Side-chain substitutions in a minibinder against a TusA family sulfurtransferase

The target was a sulfurtransferase of the TusA family: MIKIDCLGQICPVPMIQLQKHIHQIQKGEIVLIVTDHSCTLTSIRDFCKGHGFSYESEEVITGVWEVKVCKTN

The starting binder was a helical miniprotein of 92 residues: SKDEEMRDLILNFVDFILDIAEKSMEPKDLEEFKEIAKKIKDIVEENPKVKDIKDDMEELKEEVEEEIEKKGYPIGLIIALEMVDVILDWLN

Predicted complex (target, then binder):
């Protein structure tokens, strides 16, 4: 599992980091993104739709989300 | 071909991040980010071979690093450098 801490980061930054690991995701690695920007949630959803990846998100405290991205089996 | 797949990967990445940047960056930061994004796309479009793209991208990285230091670490260039670094990681 690759954890990417994106607290305080504006939306392009988490998505740059997610794209950095696209090959690892395709090989079965799970990527965890921690964000406090809701636009990142929308962008991750769109990224996953475009690549056929699965994701799940959890608001772990108010205003902070953990999002897991993985290859769909 | 592997070269074509890599060129497509880079172009799709840049376009995806540009779309997000246009919706989320303030105009001053976006202008600097877009300037570097355009240079990346020009490098890819001008070079059919990955090895030539890598050489030009390494030069671009040095140029961006110098400009960041000269301009006092503007966020648009810092984000652009992160994008350049990801591309170079794929090329290495």
């Amino acid at each position: 599992m690759i954890k990417i801490d994106c607290l305080g980061q504006i939306c392009p930054v988490p998505m740059i980091q997610l794209q950095k690991h696209i090959h690892q995701i395709q090989k079965g690695e799970i990527v965890l993104i921690v964000t406090d920007h809701s636009c990142t949630l929308t962008s991750i959803r769109d990224f996953c739709k475009g690549h056929g990846f699965s994701y799940e998100s959890e608001e772990v405290i108010t205003g902070v989300w953990e999002v897991k991205v993985c290859k769909t089996n | 071909s592997k070269d074509e797949e890599m060129r497509d990967l880079i172009l799709n990445f840049v376009d995806f991040i540009l779309d997000i940047a246009e919706k989320s960056m303030e105009p001053k930061d976006l202008e600097e980010f877009k300037e570097i994004a355009k240079k990346i796309k020009d490098i890819v479009e001008e070079n059919p071979k990955v090895k030539d793209i890598k050489d030009d991208m390494e030069e671009l990285k040095e140029e961006v690093e110098e400009e960041i230091e000269k301009k006092g670490y503007p966020i648009g260039l810092i984000i652009a450098l992160e994008m350049v670094d990801v591309i170079l990681d794929w090329l290495n």

The site was largely helical, with a nonpolar patch formed by target Ile10, Cys11, Pro12, Val13, Met15, Ile16 and Phe47, bordered by polar residues including Gln19 and Lys20. The binder met it with helix 1, helix 4 and the loop residue Met25. All structures, and all judgments of stronger, weaker or unchanged binding, were computed rather than measured. Each round modified the current lead, meaning the best design up to that point.

Round 1 made Asp55→Lys in binder helix 3, where the aspartate had no persistent contact with the target. Swapped into the starting design, the substitution did not alter predicted binding and was not kept. The lysine also stayed clear of the target, which probably explained why the charge reversal mattered so little.

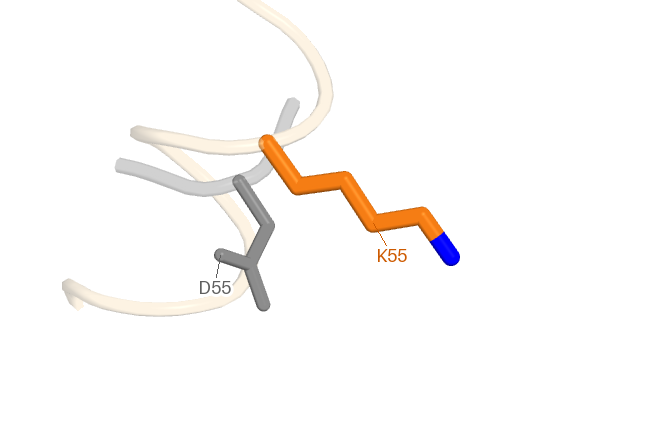
Asp55→Lys, with the old side chain gray and the new one orange; target residues, blue in close-ups, are too distant to appear here. Here and below, any dashes link polar atoms that lie close in one sampled model; the text counts only contacts that most of the models share.

Round 2 tested Ile17→His in helix 1, where the isoleucine lay against target Met15 and Ile16. When histidine was introduced, predicted binding was essentially unchanged, and the lead stood. His17 touched target Pro12 instead, but the binder had adopted a different pose, so this did not show that a polar ring suited the original arrangement.

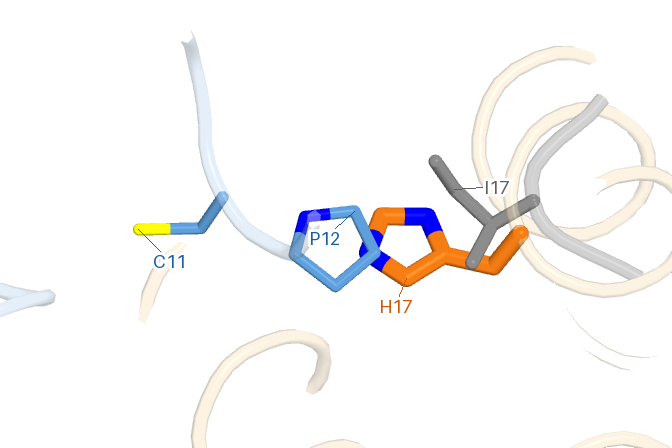
Ile17→His beside target Cys11 and Pro12, with the old binder superimposed on the new pose.

Round 3 made Ala21→Val in helix 1, at a residue that only grazed target Pro12. The substitution appeared to impair modelled binding and was dropped. The variant could not be placed on the target with confidence, although one possibility was that a branched side chain needed more room than this spot offered.

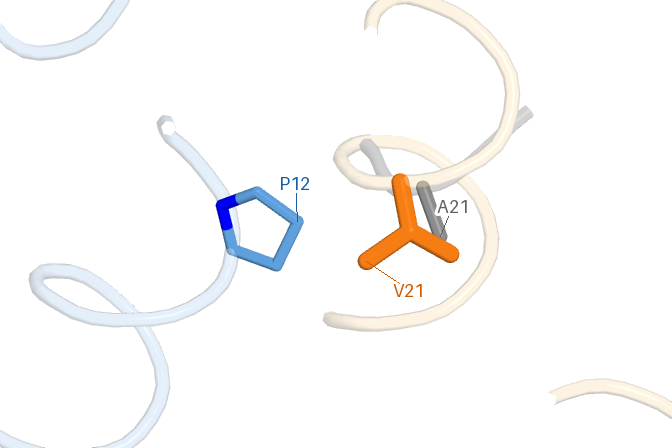
Ala21→Val near target Pro12, with the variant superimposed on the earlier pose.

Round 4 tested Ile79→Lys in helix 4, where the isoleucine rested on target Ile10 and Val13. The resulting binder was predicted to bind far worse, and Ile79 stayed. No reliable pose emerged. Placing a charge against two aliphatic side chains probably sacrificed hydrophobic packing and gave the lysine nothing in return for shedding water.

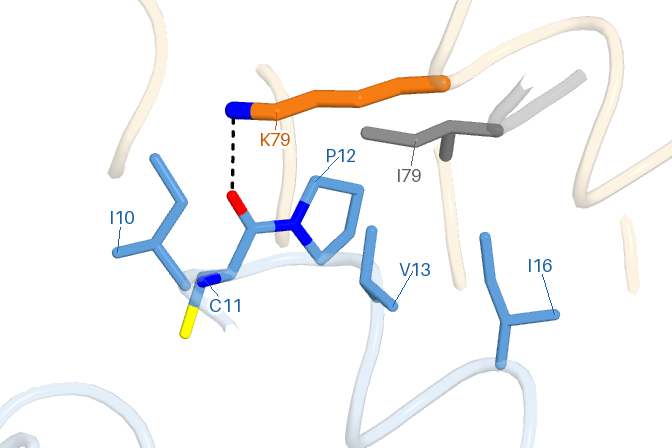
Ile79→Lys with target Ile10, Cys11, Pro12, Val13 and Ile16.

Round 5 combined Ile17→Met + Val86→Ala. Binder Ile17 had contacted target Met15 and Ile16, while Val86 in helix 4 had contacted target Lys20. Applied to the current lead, the pair reduced predicted binding and was discarded. The binding geometry was uncertain. Either the more mobile methionine or the smaller alanine could have loosened the packing, and their effects were not separated.

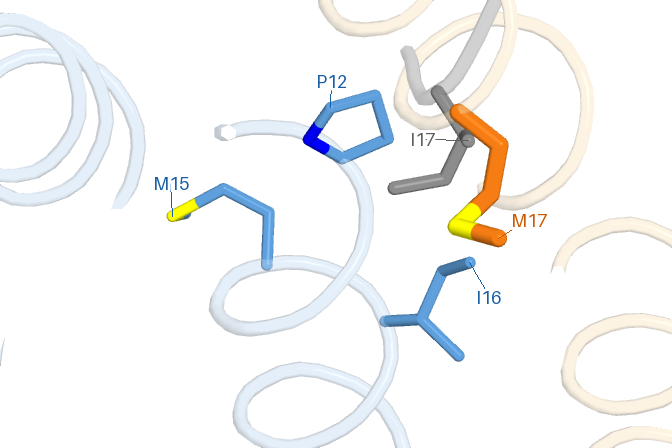
Ile17→Met near target Pro12, Met15 and Ile16, with the variant overlaid on the earlier pose.

Round 6 made Leu9→Lys + Ile20→Trp in helix 1. The leucine had only brushed target His23, whereas the isoleucine sat against target Cys11, Pro12 and Met15. When both were introduced, predicted binding was greatly weakened, and neither was kept. The model settled on no dependable pose. Crowding by the large indole ring was a plausible cause, but the new charge at position 9 could also have contributed.

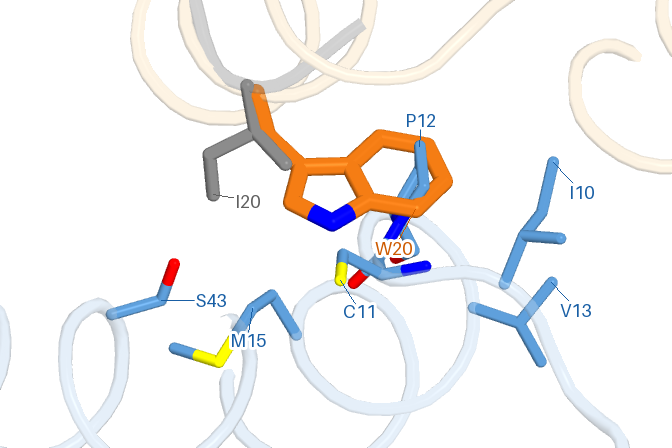
Ile20→Trp among target residues including Cys11, Pro12, Met15 and Ser43, with the variant overlaid on the earlier pose.

Round 7 tested Met83→Arg in helix 4, where the methionine made marginal contact with target Ile16. Arginine appeared to impair computed binding severely and was rejected. No trustworthy contacts could be read for it. The size of the loss suggested that even a lightly engaged position could lie too near the nonpolar patch to accept a long, charged side chain.

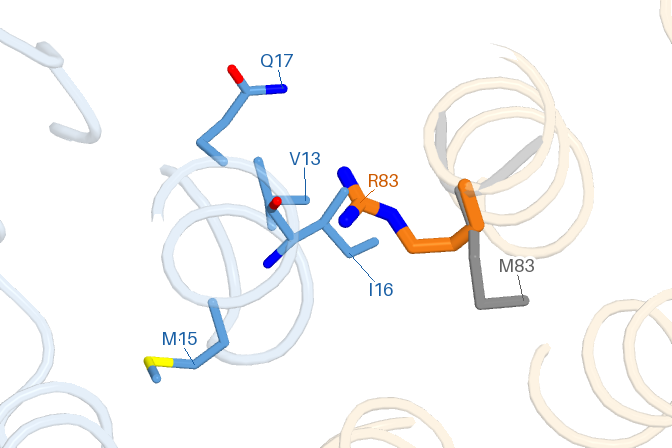
Met83→Arg with target Val13, Met15, Ile16 and Gln17, the variant placed in the earlier pose.

Round 8 made Met25→Trp at the loop residue that leaned on target Pro12. This binder was predicted to bind about as well as the current lead, which was retained. Trp25 lay against target Ile16 and Gln19 and hydrogen-bonded to the latter. These contacts belonged to a different pose, so they probably replaced existing interactions instead of adding to them.

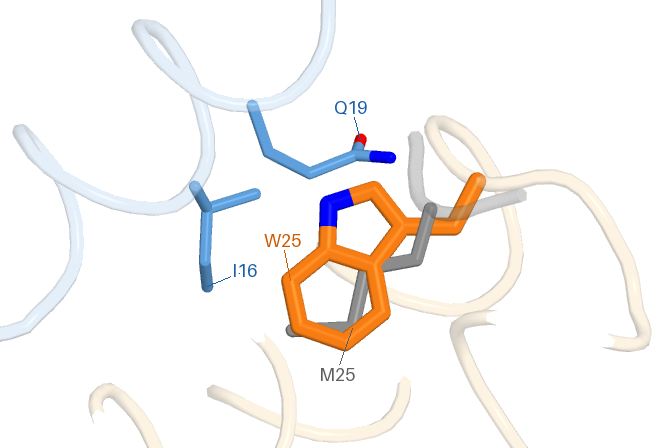
Met25→Trp with target Ile16 and Gln19, the old binder overlaid on the new pose.

Round 9 combined Glu82→Leu + Val86→Tyr in helix 4, where the old residues touched target Ile16 and Lys20, respectively. Swapped into the current lead, the pair lowered predicted binding and was set aside. The variant had no well-defined pose. Tyrosine may have been too bulky for the space valine had filled, though this round alone could not assign the loss to either substitution.

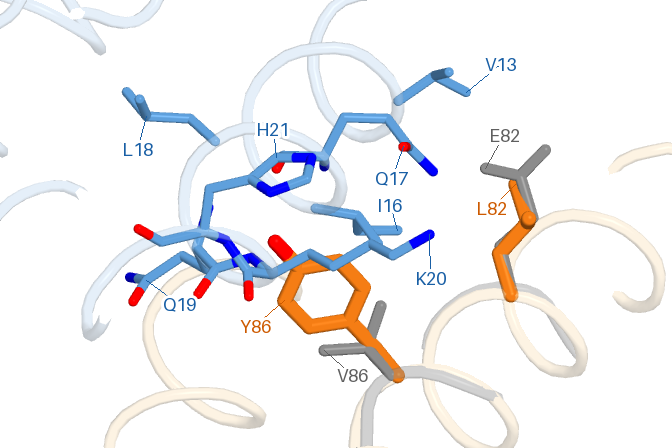
Glu82→Leu + Val86→Tyr near target residues including Val13, Ile16, Gln17 and Lys20, the variant placed in the earlier pose.

Round 10 tested Phe13→Met in helix 1, where the ring lay against target Ile16 and Gln19. When methionine was introduced, predicted binding was greatly improved, and the variant became the current lead. Met13 itself kept only the Gln19 contact, but other residues adjusted. Binder Leu9 reached target Ile22, binder Val86 gained target Ile16, and binder Phe16 exchanged target Gln19 for Asp46. A slimmer, more flexible side chain probably allowed both helices to settle more favorably on the site.

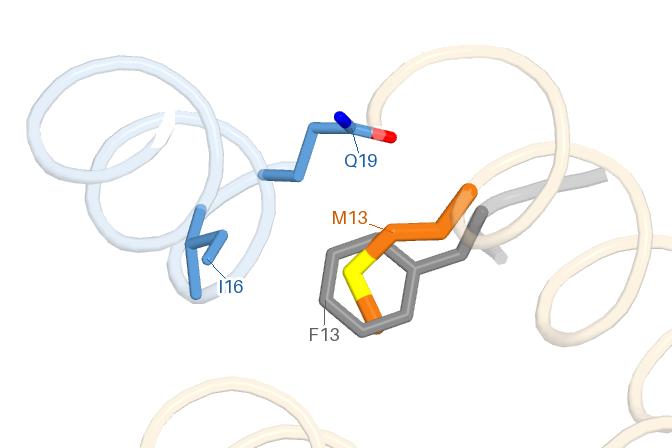
Phe13→Met with target Ile16 and Gln19.

Round 11 repeated Asp55→Lys, now in the Met13 design, where the aspartate still lay off the interface. The substitution appeared to have no effect on predicted binding and was not retained. Lys55 formed no lasting contact, in agreement with round 1.

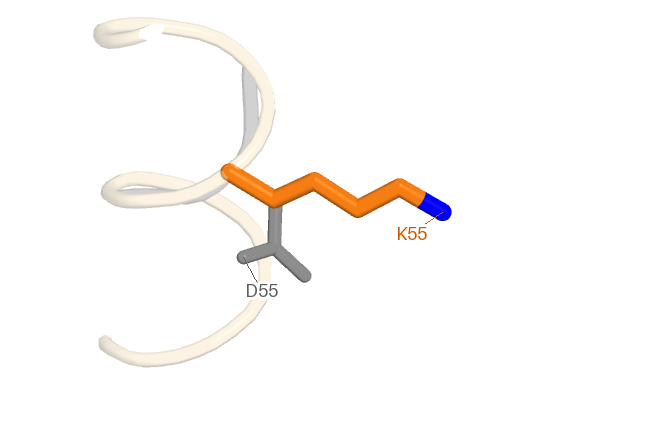
Asp55→Lys, with no target residue near enough to be drawn.

Round 12 made Met13→Ile, replacing the methionine that touched target Gln19. The change made the binder a far worse predicted partner, so Met13 remained. Ile13 still met Gln19, but binder Leu9 lost target Ile22, binder Phe16 lost target Asp46, and binder Trp90 lost a hydrogen bond to the backbone of target Lys20. Since phenylalanine and isoleucine both fared much worse than methionine, this position seemed to need an unbranched, adaptable shape beyond simple hydrophobicity.

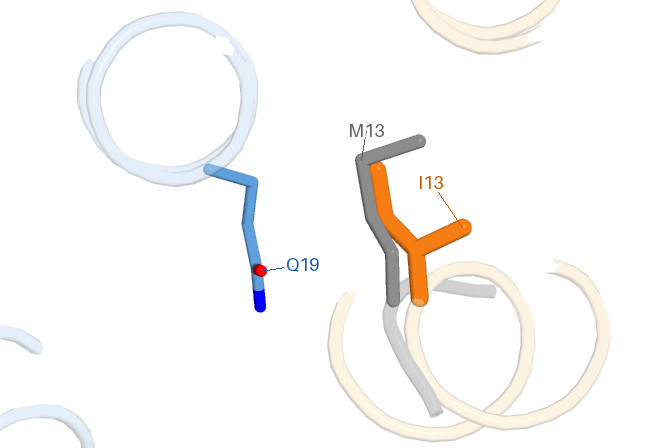
Met13→Ile beside target Gln19.

Round 13 tested Ile20→Thr, at a residue then contacting target Cys11, Pro12, Met15 and Ser43. Placed in the current lead, threonine did not appreciably alter predicted binding, and isoleucine was kept. Thr20 held on to Cys11 and Pro12 but no longer reached Met15 or Ser43. Its similar branching may have preserved the more important part of the packing.

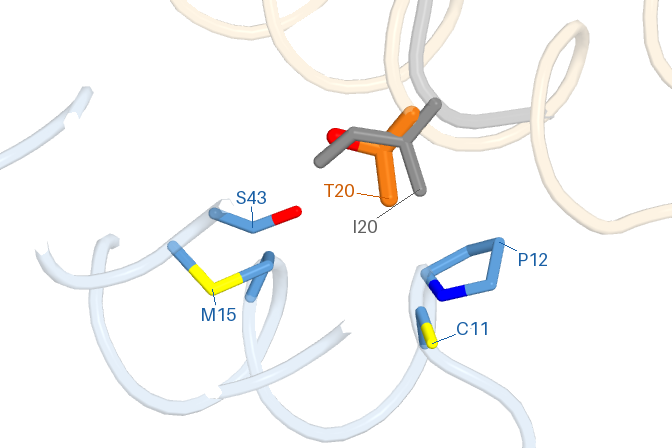
Ile20→Thr with target Cys11, Pro12, Met15 and Ser43.

Round 14 combined Ile78→Glu + Glu82→Leu in helix 4. Ile78 had no stable target contact, while Glu82 in this lead lay against target Gln17 and hydrogen-bonded to it. When the pair was introduced, predicted binding improved, and both substitutions joined Met13 in the current lead. Glu78 stayed off the target, whereas Leu82 settled onto target Val13 and Ile16.

Covering these aliphatic residues plausibly outweighed the loss of a hydrogen bond that water could replace, although neither substitution was tested alone. Leu82 had also been present in round 9, which cast suspicion on Tyr86 there, but the two variants differed at positions 13 and 78 as well.

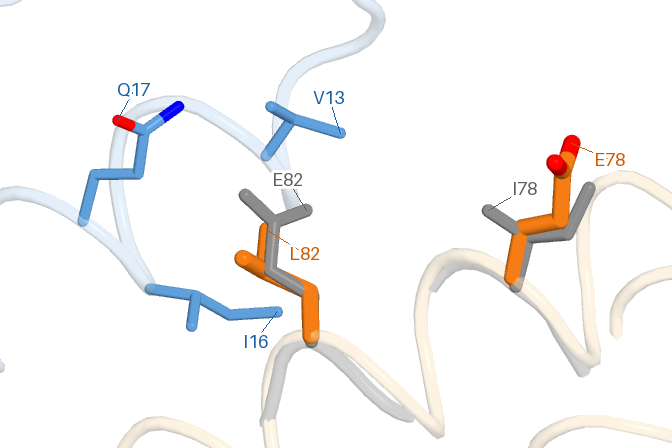
Ile78→Glu + Glu82→Leu with target Val13, Ile16 and Gln17.

Round 15 made Ile75→Met in helix 4, where the isoleucine just skimmed target Ile10. The substitution appeared to leave computed binding about the same and was not adopted. Met75 engaged Ile10 more fully, and binder Trp90 gained contact with target Gln19, yet the added packing brought no evident benefit.

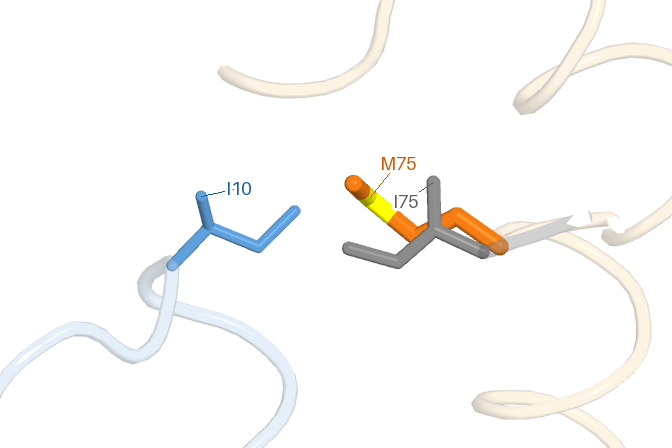
Ile75→Met beside target Ile10.

Round 16 combined Asp8→Asn + Lys70→Glu, in helices 1 and 3, at positions that made no consistent contact with the target. The pair made predicted binding far worse and was discarded. Neither new residue engaged the target, although the binder took up a different pose. The contacts at these positions did not explain the loss.

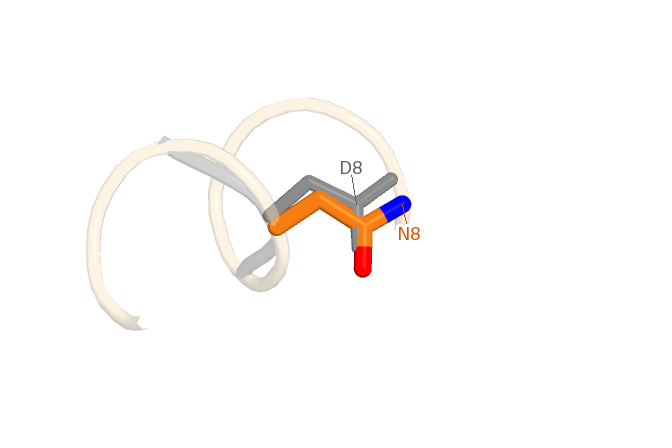
Asp8→Asn, with the old binder superimposed on the new pose and no target residue close enough to show.

The best design overall was that of round 14, which carried Phe13→Met + Ile78→Glu + Glu82→Leu. It had a confidently modelled interface and was predicted to bind far better than the starting design.

Its sequence was: SKDEEMRDLILNMVDFILDIAEKSMEPKDLEEFKEIAKKIKDIVEENPKVKDIKDDMEELKEEVEEEIEKKGYPIGLEIALLMVDVILDWLN

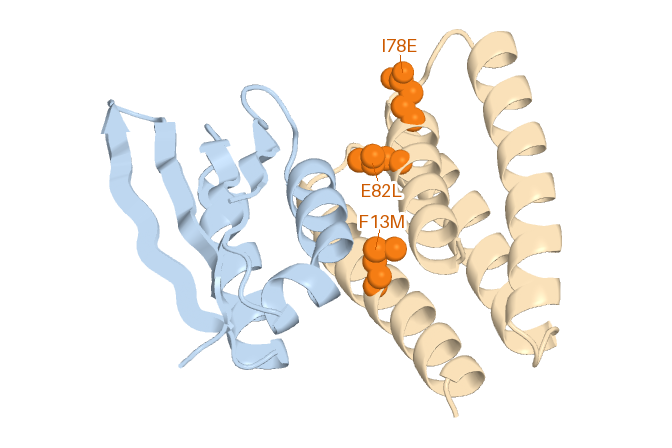
The final complex, with the target pale blue, the binder pale orange and the side chains that differ from the start as orange spheres.

Overall, the predictions favored a binder that covered the target's nonpolar patch with closely fitting hydrophobic side chains from two helices. On helix 1, the clearest preference was for flexible methionine at position 13, beside target Gln19, over phenylalanine or isoleucine. Around it, binder Leu9 met target Ile22, Phe16 met target Met15 and Phe47, and Ile17 met target Met15 and Ile16. Position 20 accepted a compact branched residue, isoleucine or threonine, against target Cys11 and Pro12. Alanine was preferred to valine at position 21, and loop residue Met25 also covered target Pro12.

On helix 4, the favored design placed Ile79 against target Ile10 and Val13, and grouped nonpolar Leu82, Met83 and Val86 around target Ile16, while Trp90 hydrogen-bonded to the backbone of target Lys20. The predictions argued strongly against positive charge at binder positions 79 and 83. They argued more tentatively against large aromatics at 20 and 86 or alanine at 86, which were tested only in pairs. Extra contacts did not guarantee better predicted binding, and positions outside the interface were not always safe to change.